# A minibinder for a hemerythrin domain-containing protein

Let us begin with a phenylalanine. It sat on a helix of our target, a hemerythrin domain-containing protein from Alphaproteobacteria, with a second phenylalanine one turn away and charged side chains nearby. Our 69-residue minibinder laid two helices across this surface. Every structure and binding effect that follows was predicted by computation, and none was measured.

Target sequence: MFPALPWRPPPRRLSNKILKRPAKGPAQVRNTGGPPMRPAIARRPRLEAMPASLLAKPLDYVFADHFRQRTLCNLLEELADAAALDEALAREVVAFLAGDMALHVIDEEEDLFPLLRRRCPPEDEIGAVLGALAREHEADERMARDIVEGLEACATAGSAPRADPDLRARLTEFARRQRRHLAVENSIVLPIARQRLTELDLANLTKRMTERRA

Starting binder: MTEEQRFMRRMARRLLDMLRREIAQGTLPASEARAQLEANRPFREVYQREWGMADLLEEFEALYAEVAR

Modelled complex:
């Protein structure tokens, strides 16, 4: 049986650095270090949380998550071009890469893709598509780790990603790769899954995805 | 409208707005914009029946026609 979420997201120590603001003495981590003209108004998340109830329709859940990943692509480009590091945005992006995106890849690699290989006849030729997507997942995981480490270095140095050509290139390249990756999953993989997976397959997907997020 | 329907509508609206902006600004190549719009077309039944988003589907199709010439 497959375990719940294995802990393979980007290193937790880097996430702690990004998510932790420099302390100014008080133990609070509120965003009140300087007196902004409009303090306290919590920033709306750019990567909105998924409703848990959507897990009852697991292919719709995966499709909905692709919208969030498409938004991520634009946020990576915003980070790449900004004159200063937007620390709140960087924290949100790091958390998404380390959490929700990692879960999404695991859902696909451990459950959805194996089901498709089992259910699809040879004329679907799904094996080559899934193989290419899996190789992209592996490469993108490495690139995501490099992005997280680069953003952490910017936060530590007080510098912007725009001033780091390698990080800027990684942010841009990841966004480009993800846009194409998502297009393939939406146009080929999910329609075939909707056609080929049985009601029992979908129930098993819901169960495993729910357990993974428990 | 359910929470799921509201969520899906917000996500679809956000994608439309991003694509329109990116196309107008020239920051997304036309071939890539077409690919992303095409990727949403297999889901038209879901948009119309399950999520109550026929209006948004029409907007996606109109945008596709603009970029496809």
């Amino acid at each position: 049986m497959f375990p719940a979420l294995p802990w393979r997201p980007p290193p937790r120590r880097l996430s702690n650095k990004i998510l932790k603001r420099p302390a100014k003495g008080p133990a609070q981590v509120r965003n009140t270090g300087g007196p902004p003209m409009r303090p306290a108004i919590a920033r709306r998340p750019r990567l909105e949380a998924m409703p848990a109830s959507l897990l009852a329709k697991p292919l719709d859940y995966v499709f909905a998550d692709h919208f969030r990943q498409r938004t991520l692509c634009n946020l990576l480009e915003e980070l790449a071009d900004a004159a200063a590091l937007d620390e709140a945005l960087a924290r949100e992006v790091v958390a998404f890469l380390a959490g929700d995106m990692a879960l999404h890849v695991i859902d696909e690699e451990e459950d959805l893709f194996p089901l498709l290989r089992r259910r699809c006849p040879p004329e679907d030729e799904i094996g080559a598509v899934l193989g290419a997507l899996a190789r992209e997942h592996e490469a993108d995981e490495r690139m995501a780790r490099d992005i997280v480490e680069g953003l952490e270095a910017c936060a530590t140095a007080g510098s912007a990603p725009r001033a780091d050509p390698d990080l800027r290139a990684r942010l841009t390249e990841f966004a480009r790769r993800q846009r194409r990756h998502l297009a393939v999953e939406n146009s080929i993989v999910l329609p075939i899954a909707r056609q080929r997976l049985t009601e029992l397959d979908l129930a098993n997907l819901t169960k495993r995805m729910t357990e993974r997020r428990a | 409208m359910t929470e799921e329907q509201r969520f899906m509508r917000r996500m679809a609206r956000r994608l439309l707005d991003m694509l329109r902006r990116e196309i107008a600004q020239g920051t997304l190549p036309a071939s890539e914009a077409r690919a992303q719009l095409e990727a949403n077309r297999p889901f038209r039944e879901v948009y119309q029946r399950e999520w109550g988003m026929a209006d948004l589907l029409e907007e996606f199709e109109a945008l596709y026609a603009e970029v496809a010439r």

Each design was made from the best one so far, the template, and compared with it. All replacements were in the binder.

## p.Glu4Phe/p.Ala12Gln/p.Phe43Met

Binder Glu4 hydrogen-bonded to target Ser53, Ala12 rested on target Phe67, and Phe43 lay against target Phe63, Asn186, Leu190 and Pro191. Following these replacements, predicted binding was sharply reduced. No reliable complex emerged, so we could not say which loss mattered.

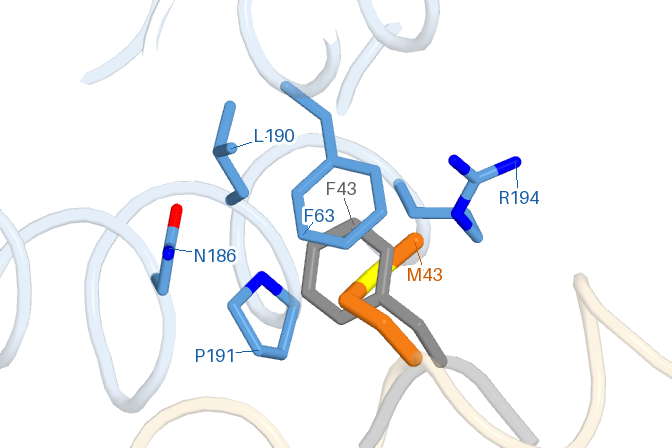
p.Phe43Met, overlaid on the template's pose near target Phe63, Leu190 and Pro191, with the old side chain gray, the new one orange and target residues blue. Throughout, dashed lines are the polar contacts of just the one model drawn; a bond that most other predictions lack is treated as absent in the text.

## p.Ala35Gly/p.Asn40Val

Binder Ala35 had no lasting target contact, and Asn40 only grazed target Phe63 and Phe67. The replacements made the binder bind better in the model, and this became the template. Neither new residue held a target contact, leaving the gain unexplained.

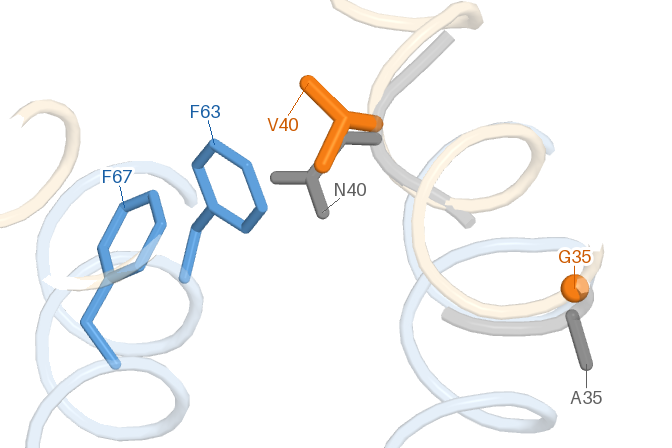
p.Asn40Val and p.Ala35Gly, with target Phe63 and Phe67.

## p.Met11Gln/p.Leu15Asn/p.Pro42Ala

Binder Met11 touched target Glu48 and Phe67, Leu15 touched target Phe67 and Arg70, and Pro42 sat on target Pro191. Against the template, this variant's predicted binding was judged worse. Gln11 hydrogen-bonded to target Glu48 and Asn15 to the target's Phe67 backbone, but Ala42 scarcely reached target Pro191. That lost packing may have outweighed the new bonds.

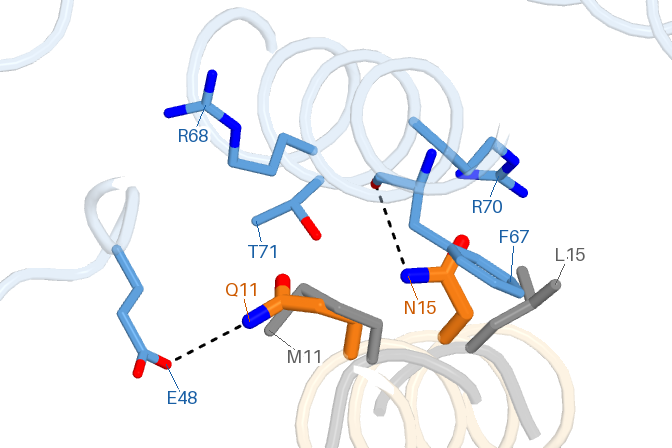
p.Met11Gln and p.Leu15Asn, with target Glu48, Phe67 and Arg70.

## p.Ala30Leu/p.Ala39Gly/p.Val46Ser

Binder Ala30 made no steady contact, Ala39 leaned on target Ala183, and Val46 brushed target Asp60 and Arg194. After these replacements, predicted binding was enhanced, and all three were kept. Leu30 and Gly39 offered little or no contact, while Ser46 hydrogen-bonded to target Arg194. A hydroxyl plausibly suited that charged neighborhood better than valine's methyl groups, although it was not tested alone.

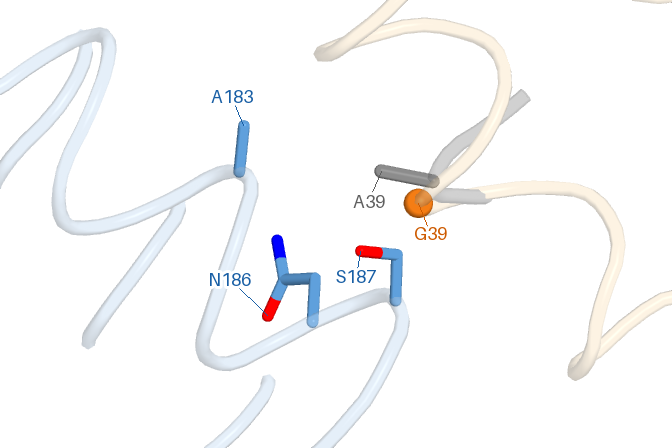
p.Ala39Gly, with target Ala183, Asn186 and Ser187.

## p.Met11Gln/p.Asp55Glu

Binder Met11 now rested only on target Phe67, and Asp55 lay outside the interface. This pair improved modelled binding and was carried forward. Glu55 also stayed clear, whereas Gln11 kept the packing and added a hydrogen bond to target Glu48. Glutamine probably served both neighbors, its methylenes facing the ring and its amide the carboxylate.

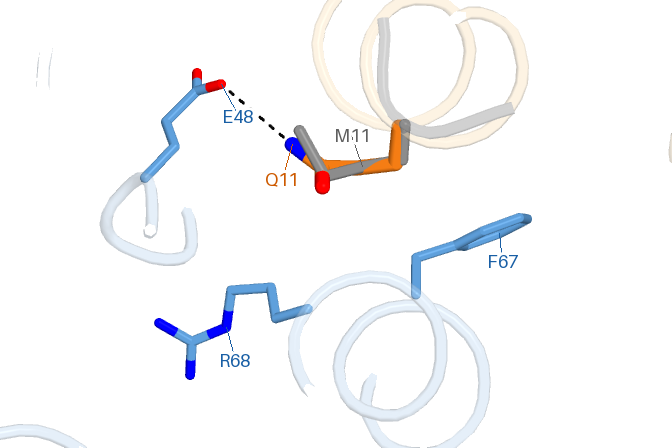
p.Met11Gln, with target Glu48, Phe67 and Arg68.

## p.Leu15Asn/p.Phe43Ala

Binder Leu15 lay on target Phe67, and Phe43 on target Phe63, Leu190 and Arg194. The variant's computed binding was judged far worse than the template's. Asn15 hydrogen-bonded to target Arg70 and the Phe67 backbone, but Ala43 retained only glancing contacts, and binder Glu22 and Gln36 each lost a hydrogen bond. Removing the ring may have left this arrangement poorly supported.

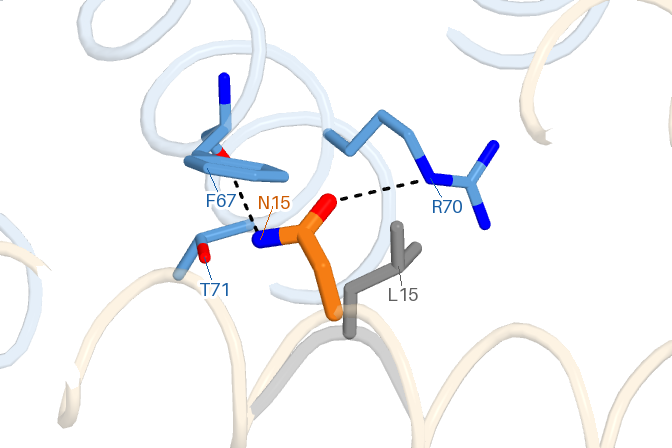
p.Leu15Asn, with target Phe67, Arg70 and Thr71.

## p.Leu15Asn/p.Gln36Ser/p.Ala68Ser

Binder Leu15 touched target Phe67, Gln36 both packed against and hydrogen-bonded to target Arg70, and Ala68 made no contact. Following the replacements, predicted binding fell steeply. Asn15 bonded to target Thr71 and the Phe67 backbone, and Ser68 stayed away. Ser36 kept its bond but lost the packing, perhaps being too short, and binder Ser46 lost its bond to target Arg194.

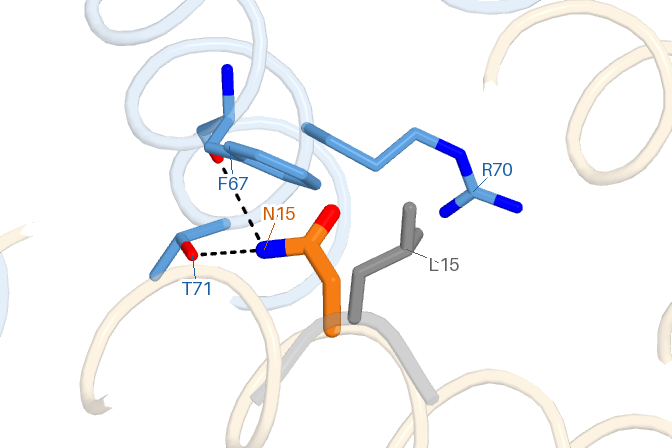
p.Leu15Asn, with target Phe67, Arg70 and Thr71.

## p.Phe7Arg/p.Gln11Glu

Binder Phe7 nestled among target Glu48, Met50, Pro51 and Arg68, while Gln11 bonded to target Glu48. These replacements made predicted binding much worse. The binder adopted a different pose, with Arg7 near the like charge of target Arg194 and Glu11 salt-bridged to target Arg70. Losing the ring and facing target Glu48 with another acid could each have disfavored the original placement.

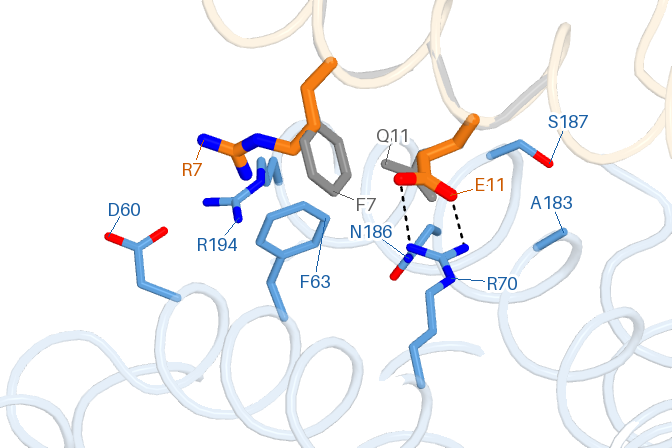
p.Phe7Arg and p.Gln11Glu, with the old binder overlaid on the new pose, near target Phe63, Arg70 and Arg194.

## p.Gln11Met/p.Gly39Ala/p.Gln48Glu

Binder Gln11 engaged target Glu48 and Phe67, Gly39 skimmed target Phe63, Asn186 and Ser187, and the binder's own Gln48 had no steady partner. Compared with the template, predicted binding was far weaker. Met11 kept the packing but lost the hydrogen bond, and the other two new residues touched little or nothing. This fitted a role for the amide without isolating it.

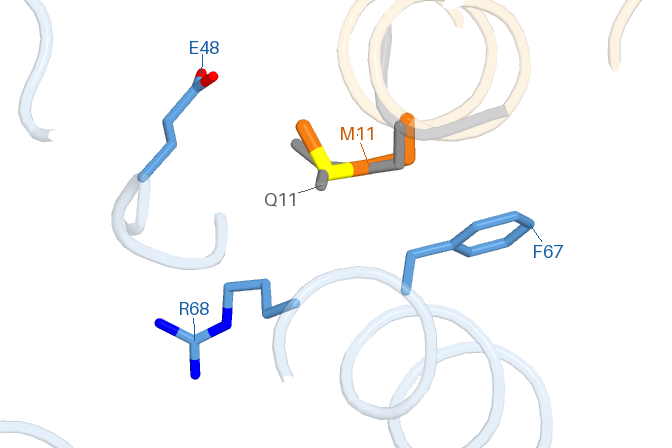
p.Gln11Met, with target Glu48, Phe67 and Arg68.

## p.Phe7Glu/p.Arg14Lys/p.Leu15Phe

Binder Phe7 sat against the target's Glu48–Pro51 loop, Arg14 on target Thr71 and Leu15 on target Phe67. With these replacements, computed binding was greatly reduced, and the model found no dependable pose. An acid would presumably be a poor partner for that partly nonpolar, partly acidic loop.

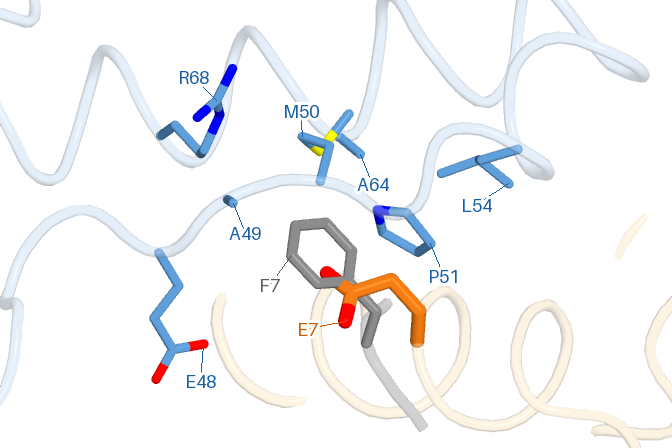
p.Phe7Glu, with target Glu48, Met50, Pro51 and Arg68.

## p.Phe7Leu/p.Leu19Phe

Binder Phe7 occupied the same spot, and Leu19 just reached target Arg70. The pair made modelled binding far worse, again without a trustworthy complex. Leucine may have lacked the ring's broad, flat face, though added bulk at binder position 19 could also have been responsible.

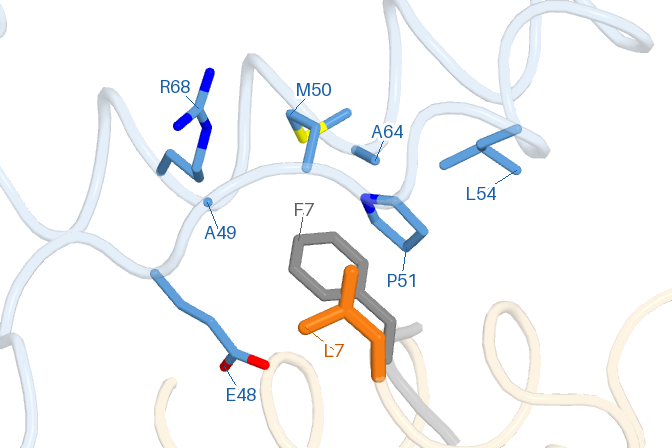
p.Phe7Leu, overlaid on the template's pose near target Glu48, Met50 and Pro51.

## p.Glu4Arg/p.Gln11Tyr/p.Phe43Met

Binder Glu4 bonded to target Ser53, Gln11 to target Glu48, and Phe43 covered target Phe63, Leu190 and Arg194. This variant's predicted binding was judged much poorer. Tyr11 preserved glutamine's contacts, but Arg4 lost target Ser53 and Met43 lost target Leu190. Binder Met8 and Ala12 also slipped off target Phe67, suggesting that the first helix had shifted.

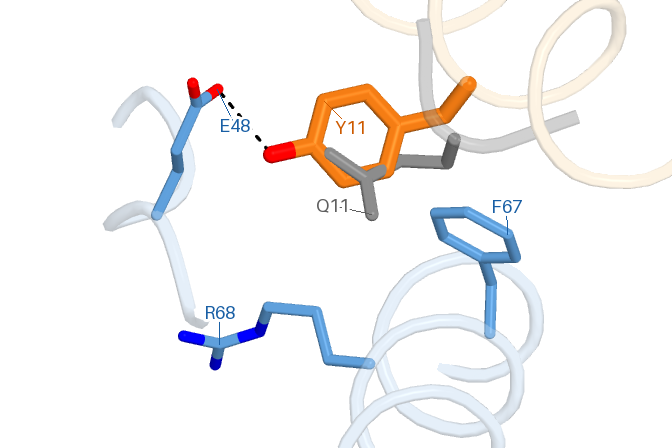
p.Gln11Tyr, with target Glu48, Phe67 and Arg68.

## p.Gln11Lys/p.Phe43Val

Here binder Gln11 touched target Glu48 and Phe67, and Phe43 its same three partners. Following the replacements, predicted binding dropped heavily, and no convincing pose remained. Lysine might in principle have paired with target Glu48, but with the ring removed too, its effect could not be read.

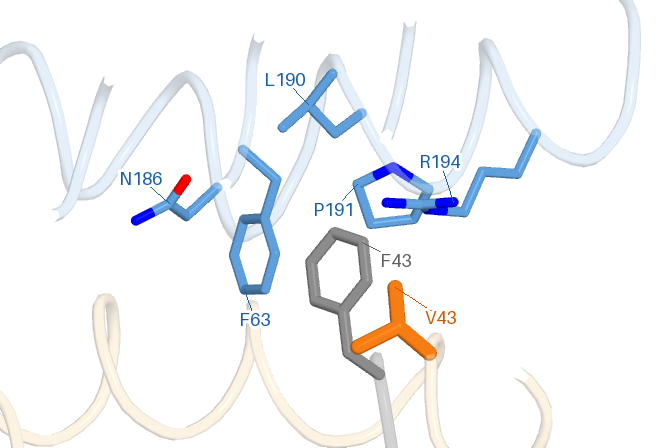
p.Phe43Val, with target Phe63, Leu190 and Arg194.

## p.Leu15Asn/p.Phe43Ala/p.Trp51Pro

Binder Leu15 rested on target Phe67 and Phe43 on target Phe63, Leu190 and Arg194. Trp51, in a binder loop, bonded to target Asp60 and also touched target Phe63. Together, the replacements made the binder bind better in the model, giving us a new template.

Asn15 bonded to target Thr71 and the Phe67 backbone, Ala43 packed against target Phe63, and Pro51 made no steady contact. Binder Phe7 gained target Ala49 and Ala64, and Met8 gained target Asp60. Remember that p.Leu15Asn/p.Phe43Ala had fared far worse on the same template, so p.Trp51Pro made the difference in this background. Perhaps removing both bulky rings let the helices settle differently.

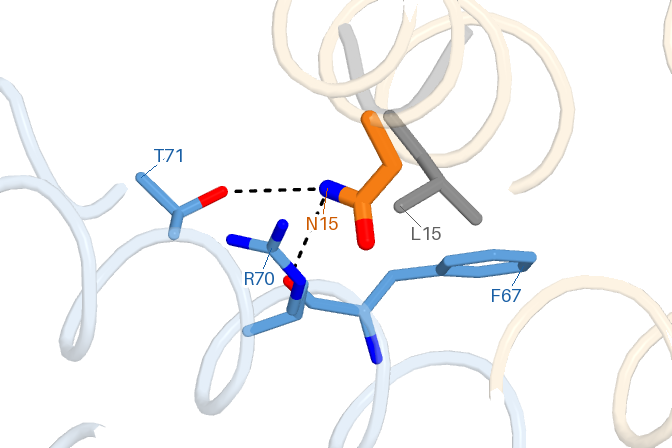
p.Leu15Asn, with target Phe67, Arg70 and Thr71.

## p.Glu3Asp/p.Glu4Leu/p.Tyr47Phe

Binder Glu3 grazed target Pro51, Glu4 bonded to target Ser53, and Tyr47 bonded to target Asp60 and Arg194 while touching Phe63. Against the template, predicted binding was judged far worse. Asp3 made no contact, Leu4 touched only target Leu54, and Phe47 only target Asp60. The lost hydrogen bonds offered a likely explanation.

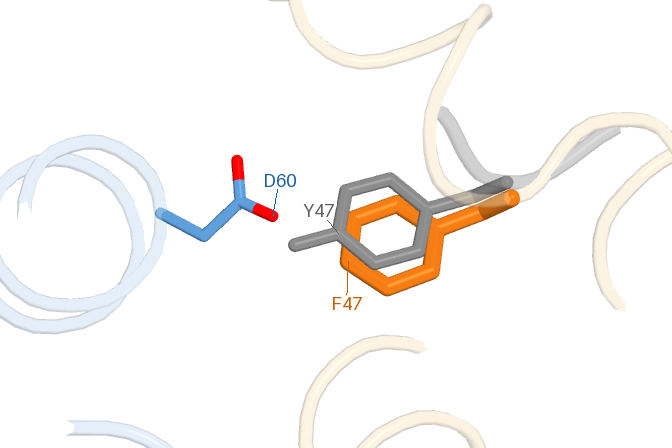
p.Tyr47Phe, with the old binder overlaid on the new pose, beside target Asp60.

## p.Tyr47Leu/p.Ala68Ser

Binder Tyr47 bridged target Asp60 and Arg194, and Ala68 lay outside the interface. After these replacements, predicted binding was essentially unaltered, and the template stayed. Ser68 made no contact. Leu47 gave up both hydrogen bonds but still packed against target Phe63, while binder Glu50 gained a salt bridge to target Lys57. The tyrosine's bonds therefore seemed dispensable here, so the previous decline may have owed more to losing Glu4 or the packing on target Phe63.

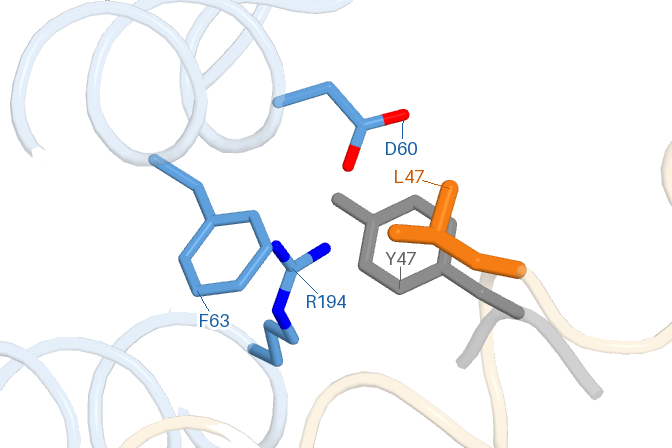
p.Tyr47Leu, with target Asp60, Phe63 and Arg194.

## What the target wanted

The best design came from p.Leu15Asn/p.Phe43Ala/p.Trp51Pro and also carried p.Ala35Gly/p.Asn40Val, p.Ala30Leu/p.Ala39Gly/p.Val46Ser and p.Met11Gln/p.Asp55Glu. It had a confidently modelled interface and far better predicted binding than the start.

Final binder: MTEEQRFMRRQARRNLDMLRREIAQGTLPLSEARGQLEGVRPARESYQREPGMAELLEEFEALYAEVAR

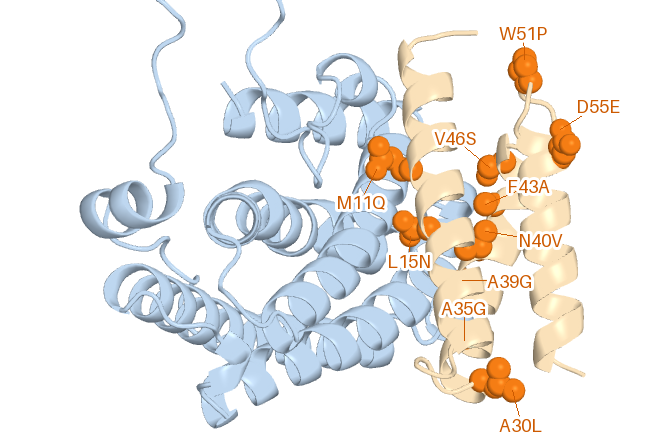
The final complex, with the target pale blue, the binder pale orange and side chains that differ from the start as orange spheres.

On the binder's first helix, the predictions favored Phe7 against the target's Glu48–Pro51 loop, Glu4 at target Ser53, and nonpolar Met8 and Ala12 on target Phe67. Beside that ring they favored the amide of Gln11, reaching target Glu48. Asn15 supplied further hydrogen bonds but was part of a gain only alongside Ala43 and Pro51.

On the second helix, they favored a long polar Gln36 at target Arg70, Pro42 on target Pro191, a small Ser46 near target Arg194, and tyrosine or leucine at 47 against target Phe63. Salt bridges, never varied directly, joined binder Arg10 and Arg14 to target Glu48, Glu22 to target Arg70 and Arg179, and Glu32 to target Arg180.

Since replacements came in groups, the cautions remained tentative. The predictions argued against replacing binder Phe7 or Glu4, shortening Gln36, or giving up Phe43 while Trp51 remained. They also showed that new hydrogen bonds were no guarantee of a gain when nearby packing was lost.